# Nanobody variants against an ANTAR domain-containing protein

The target, an ANTAR domain-containing protein from Actinomycetota: MANPGRLQRQALTAVERSIEALGRGDPVSARMAIATALDRDQTGIYVGMADAVDLAAGMLEREEPVSDEAWSHLADAVGPGPLQALVEAVRH

The starting nanobody, numbered sequentially along its chain: EVQLVESGGGQVETGGSLRLSCQASGSTLSKYTMAWFRQRPGKEREFVATILRYGGPTTYGSSVKGRFTISRDNAKSTVYLQMNSLKPEDTAVYYCYAQRYGVPSWGQGTQVTVSS

Modelled complex:
């Protein structure tokens, strides 16, 4: 039984960094991090998150705060678990 | 549940081009984030490209960026992968992939072989 591959672990780290970048209002870092996550994602689990990050980063690029609706889309995209808890932690 | 069927694979010489198609059925394609993955001989599956549900930038794996283009035609329920400047290293089984709210769907794969 194999552990998660090195690339898949790197993808998770990059996802966490994307969420944290959105939380601090840094859309450039958020977009770079999600692209890195996708490039490392061997299972496809983060493919759906890309839509939510694009929406939130776009708001920040227009110098707007990430809306409650955009945060909710991101929380839904990552699903219940540690990543959703991270989304909730950074949105406040 | 969406069902995905890839087509357009085959053998092509180095430097050539192919266009893969992925036909979706059983659900509305526009509701899904769509992607292509591939598995090269002896390697783990890897990300190739993704196209978002609502528009926005496409994203490409580092090994294919600049050579491959993903697109979709929601009216035909089809996603495409245009592959240009093909190299022997692009030889792989290519899989169409769809995700909605964390629920994955995979195609069966289509073989692409790039000869020297």

Nothing here is measured in a lab: all structures and outcomes are computed predictions.

## CDR2 and the target's Asp54

Q: What follows from changing the nanobody's glycine 55 to histidine?

A: Binding is predicted to weaken greatly, so the starting design remains the reference. Gly55 has no steady target contact, yet with histidine the model cannot place the nanobody reliably. The bulky ring may not suit this stretch of CDR2.

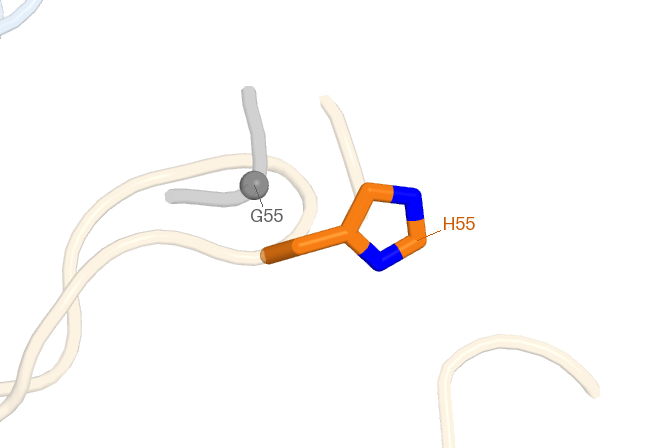
Glycine 55 to histidine, with no target residue near enough to draw; close-ups show old side chains gray, new ones orange and target residues blue. Here and below, any dashes link polar atoms that lie close in one sampled model; the description keeps to bonds found in a majority of the models.

Q: What about leucine 52 to serine?

A: This variant comes out ahead in the prediction and becomes the reference. Leucine rests against the target's Ala50, Asp51 and Asp54, whereas serine touches Asp54 and hydrogen-bonds to it. A small hydroxyl probably suits this acidic patch better than a hydrocarbon.

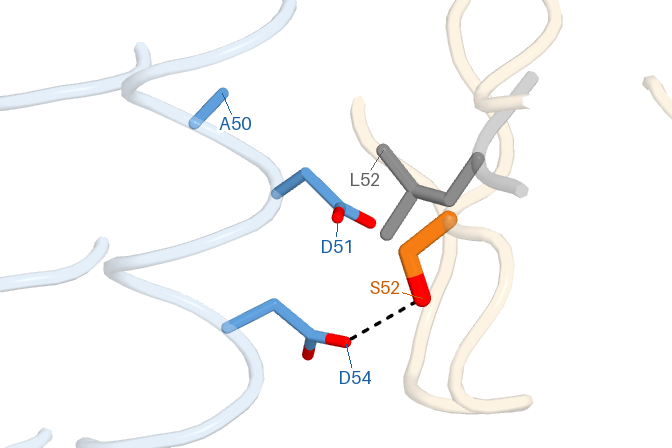
Leucine 52 to serine, beside the target's Ala50, Asp51 and Asp54.

Q: How does glycine 56 to lysine fare?

A: It is predicted to be very harmful and is dropped. Glycine only grazes the target's Asp54. Lysine forms a salt bridge there but nears the target's like-charged Arg31, and the nanobody's Ser52 loses its hold on Asp54. A side chain here may displace the loop.

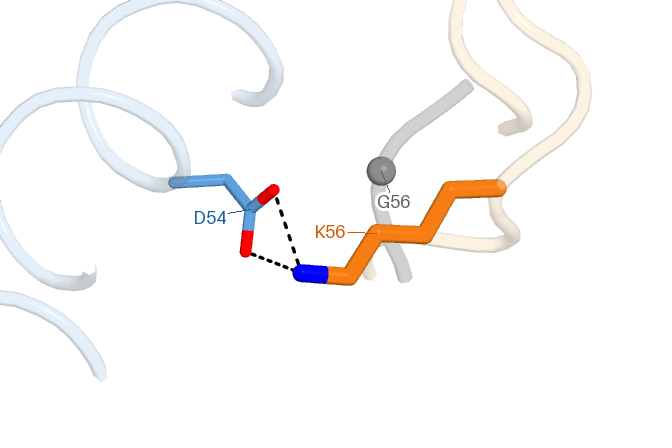
Glycine 56 to lysine near the target's Asp54, with the old binder laid onto the new pose.

## CDR1, CDR2 and the target's Asp51

Q: What does threonine 33 to serine do in CDR1?

A: It is predicted to strengthen binding and joins Ser52 in the reference. Serine keeps the hydrogen bond to the target's Asp51 but gives up threonine's packing against Asp51 and Val47. The nanobody's Arg53 also loses a backbone bond to Asp51, so the contacts do not explain the gain.

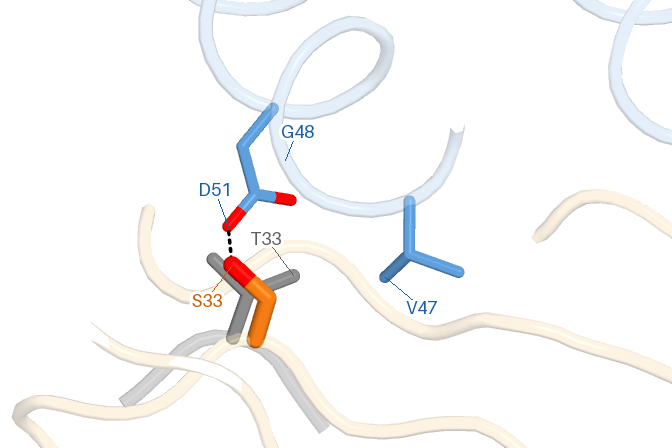
Threonine 33 to serine, with the target's Val47, Gly48 and Asp51.

Q: What happens with arginine 53 to aspartate plus threonine 59 to isoleucine?

A: The pair is predicted to destabilize the complex severely, and neither is kept. Arginine forms a salt bridge with the target's Asp51 and a hydrogen bond with its His73; aspartate instead puts a negative charge beside Asp51. Isoleucine, like threonine, lies against the target's Ala35 and Leu38. Repulsion is a plausible cause, but the two effects cannot be separated.

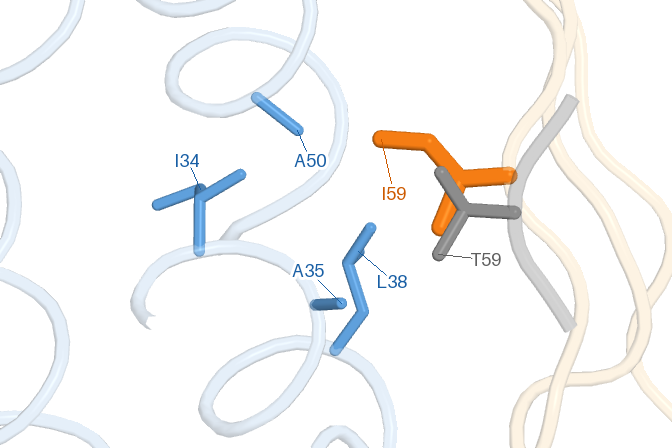
Threonine 59 to isoleucine, with the target's Ile34, Ala35, Leu38 and Ala50.

Q: And arginine 53 to glycine, on its own?

A: It comes out behind in the prediction, so arginine stays. Glycine bonds to the target's Asp51 through its backbone, but the salt bridge and the bond to the target's His73 disappear. A positive side chain appears useful here.

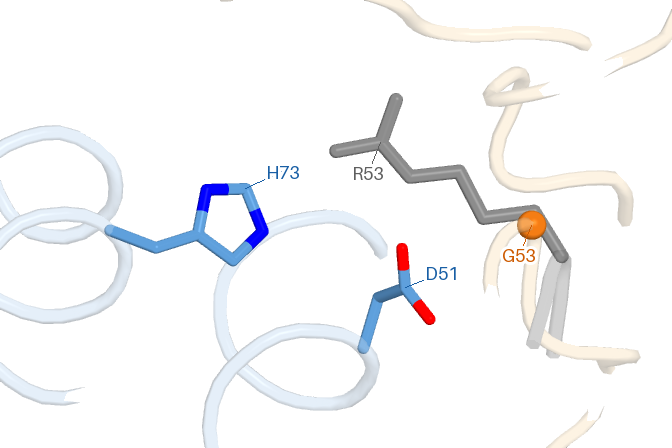
Arginine 53 to glycine, near the target's Asp51 and His73.

## CDR3 and the other binding loops

Q: What is the effect of glutamine 99 to tyrosine in CDR3?

A: Predicted binding weakens sharply, and the reference stands. Glutamine hydrogen-bonds to the backbone of the target's Gly48, while tyrosine only presses against that residue. The ring may be too large to sit so near the target's main chain.

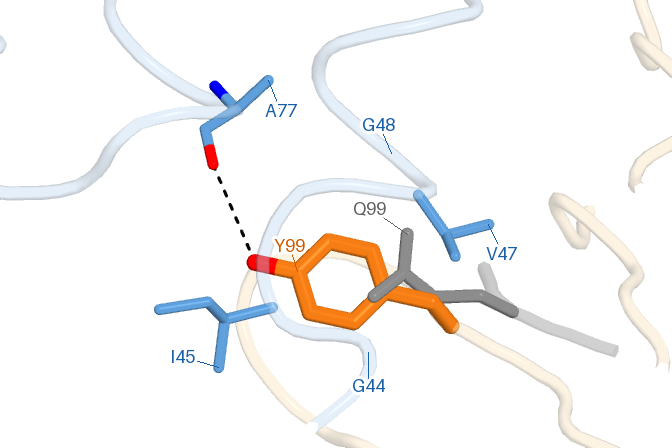
Glutamine 99 to tyrosine, among the target's Gly44, Ile45, Val47, Gly48 and Ala77.

Q: Back in CDR2, how does serine 52 to asparagine compare?

A: It is predicted to be harmful, so serine is retained. Both residues touch and hydrogen-bond to the target's Asp54, leaving no obvious explanation in the contacts. Since serine also beats leucine, small size may matter.

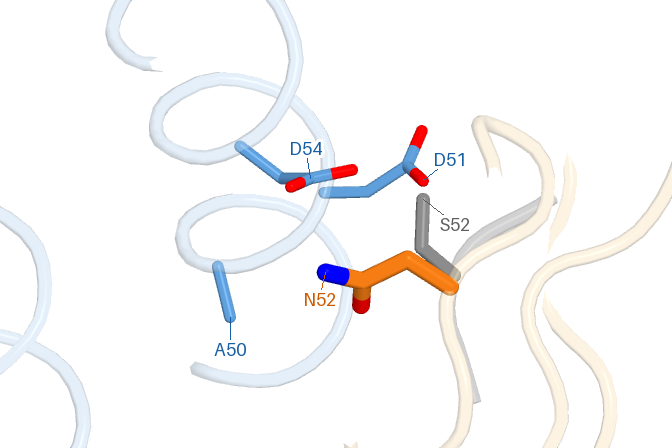
Serine 52 to asparagine, beside the target's Ala50, Asp51 and Asp54.

Q: What comes of tyrosine 54 to arginine with proline 57 to isoleucine?

A: The variant falls far behind in the prediction and is set aside. In the reference, the tyrosine lies on the target's Asp51 and Leu55 and bonds to its His73, while the proline meets the target's Arg31. No dependable pose emerges for the variant, and either substitution could be responsible.

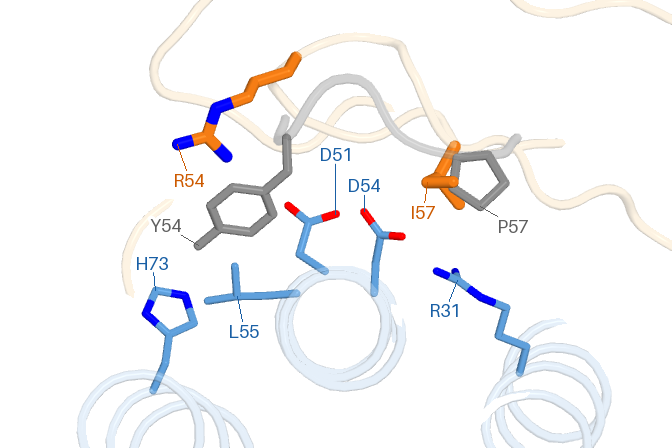
Tyrosine 54 to arginine and proline 57 to isoleucine, laid onto the earlier pose with the target's Arg31, Asp51, Asp54, Leu55 and His73.

Q: What about glutamine 99 to valine?

A: It is predicted to be harmless but no better, so glutamine stays. Valine trades the bond to the target's Gly48 for nonpolar contact with its Val47, and the nanobody's Ser33 and Arg53 gain contact with the target's Asp51. The Gly48 bond thus seems replaceable, which points to bulk as tyrosine's problem.

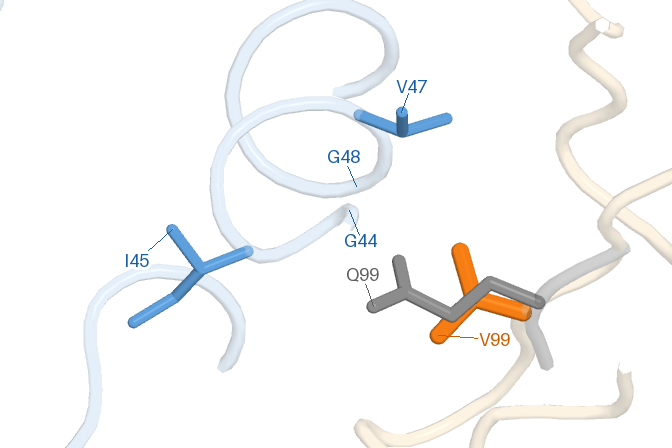
Glutamine 99 to valine, with the target's Gly44, Ile45, Val47 and Gly48.

Q: How do serine 33 to proline and tyrosine 54 to tryptophan fare together?

A: They are predicted to stabilize the complex, and both enter the reference. Proline replaces serine's hydrogen bond to the target's Asp51 with packing. Tryptophan loses tyrosine's bond to the target's His73, but covers its Asp51, Asp54 and Leu55 and bonds to Asp51's side chain and backbone. The nanobody's Ser52 and Arg53 also close in on Asp51. A snugger fit there may explain the gain, though neither substitution can be credited alone.

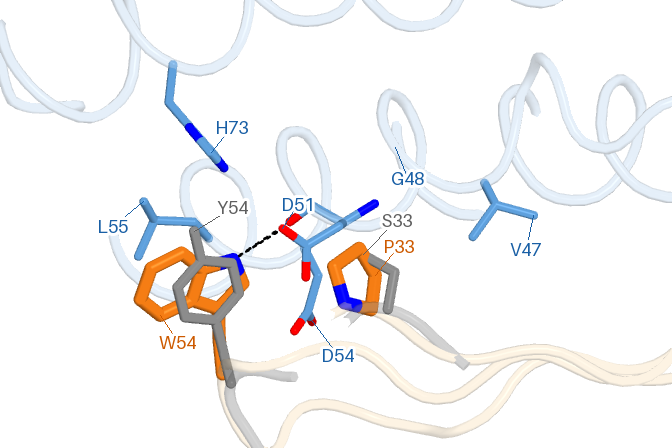
Serine 33 to proline and tyrosine 54 to tryptophan, with the target's Val47, Gly48, Asp51, Asp54, Leu55 and His73.

## CDR2 along the target's helical face

Q: What follows from serine 52 to aspartate with arginine 53 to leucine?

A: Binding is predicted to weaken drastically, and both are discarded. The model finds no convincing placement. The pair removes the hydroxyl that bonds to the target's Asp54 and the charge that pairs with its Asp51, while adding an acid. Charge mismatch is a likely cause, though each substitution's share is unknown.

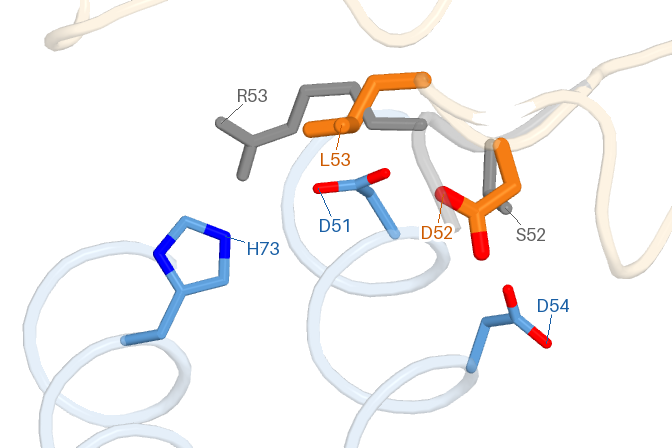
Serine 52 to aspartate and arginine 53 to leucine, laid onto the earlier pose with the target's Asp51, Asp54 and His73.

Q: What does glycine 55 to proline do?

A: The prediction is essentially unchanged, and glycine is kept. Both residues only brush the target's Asp54, although the nanobody's Gly56 loses its backbone bond to it. Unlike histidine, compact proline seems to fit the loop.

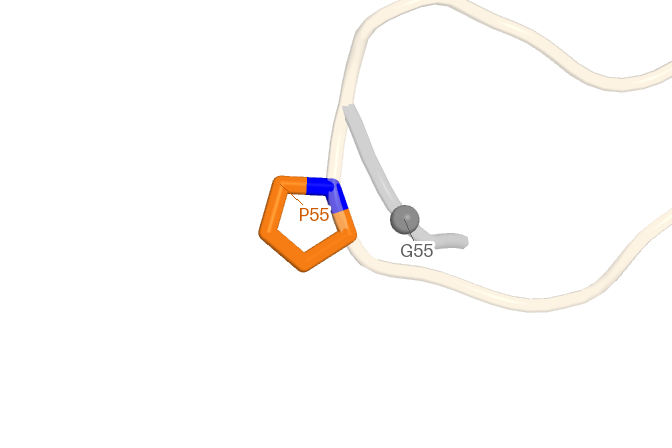
Glycine 55 to proline, with no target residue near enough to draw.

Q: And threonine 59 to lysine?

A: It is predicted to be very harmful, so threonine remains. Lysine leaves the target's Ala35, touches its Ile34 and Leu38, and forms a salt bridge with its Asp54, but approaches its positive Arg31. The nanobody's framework residues Phe37 and Phe47 lose contact with the target's Asp41, suggesting that the long side chain shifts the fit.

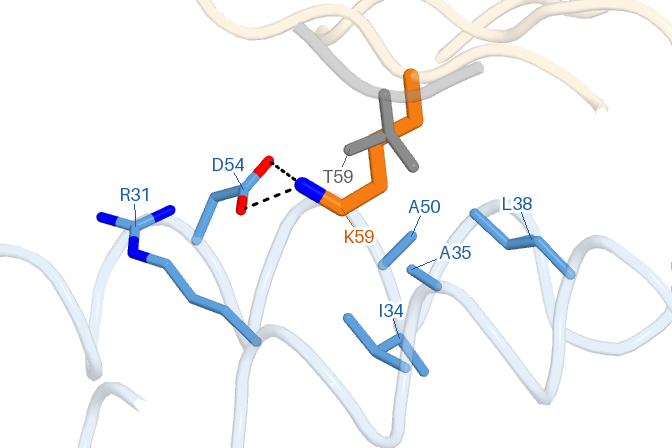
Threonine 59 to lysine, among the target's Arg31, Ile34, Ala35, Leu38, Ala50 and Asp54.

Q: How does glycine 56 to alanine fare?

A: It comes out far behind in the prediction and is not adopted. Glycine's backbone bond to the target's Asp54 vanishes, and alanine makes no steady contact. The framework again loses the target's Asp41. As lysine also does poorly here, the loop may need a backbone shape that only glycine readily adopts.

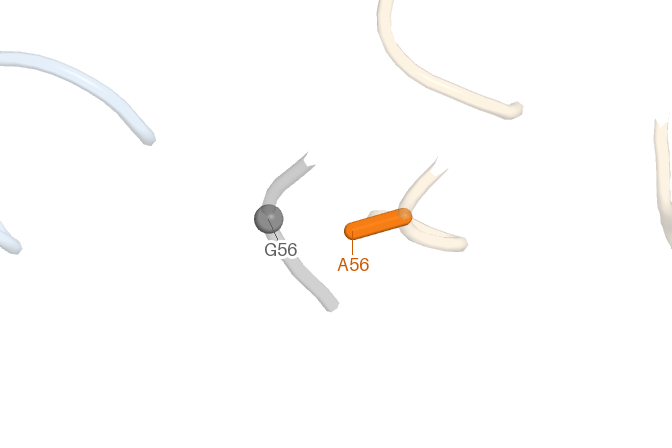
Glycine 56 to alanine, with the old binder laid onto the new pose and no target residue near enough to draw.

Q: What about threonine 59 to serine?

A: This is predicted to destabilize the complex greatly, leaving the reference unchanged. Threonine nestles against the target's Ala35 and Leu38, which serine scarcely reaches. The missing methyl group probably fills that nonpolar spot.

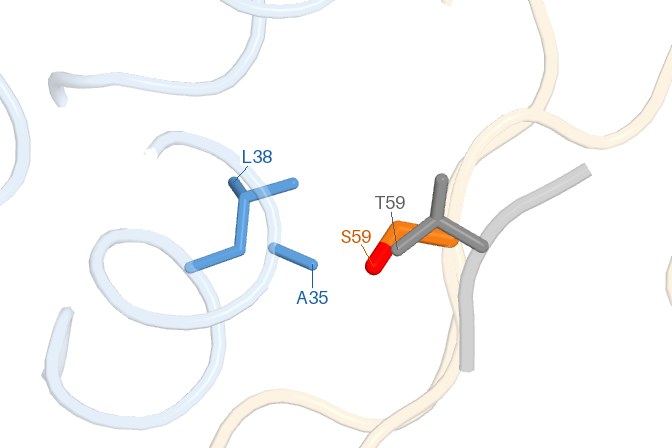
Threonine 59 to serine, beside the target's Ala35 and Leu38.

## What this target wants

The best design carries Pro33, Ser52 and Trp54 and comes out far ahead of the start in the prediction: EVQLVESGGGQVETGGSLRLSCQASGSTLSKYPMAWFRQRPGKEREFVATISRWGGPTTYGSSVKGRFTISRDNAKSTVYLQMNSLKPEDTAVYYCYAQRYGVPSWGQGTQVTVSS

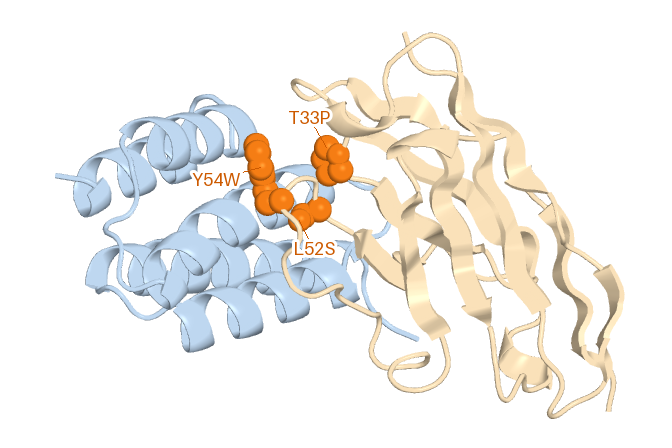
The final complex, target pale blue and binder pale orange, with side chains that differ from the start as orange spheres.

Around the target's Asp51 and Asp54, the predictions favor a small hydroxyl at binder position 52, arginine at 53, and tryptophan at 54 together with proline at 33. They favor glycine at 56, and threonine at 59 against the target's Ala35 and Leu38. Position 55 accepts glycine or proline, and 99 accepts glutamine or valine.

The binder's Phe37, Phe47, Ser62 and Tyr97 also grip the target between Leu38 and Val47 in the model, but are never varied.

The predictions argue against bulky aromatic rings at 55 and 99 and against lysine at 56 or 59, where a new salt bridge comes with a like charge near the target's Arg31. Acids at 52 and 53 also look unfavorable, though they appear only in double substitutions.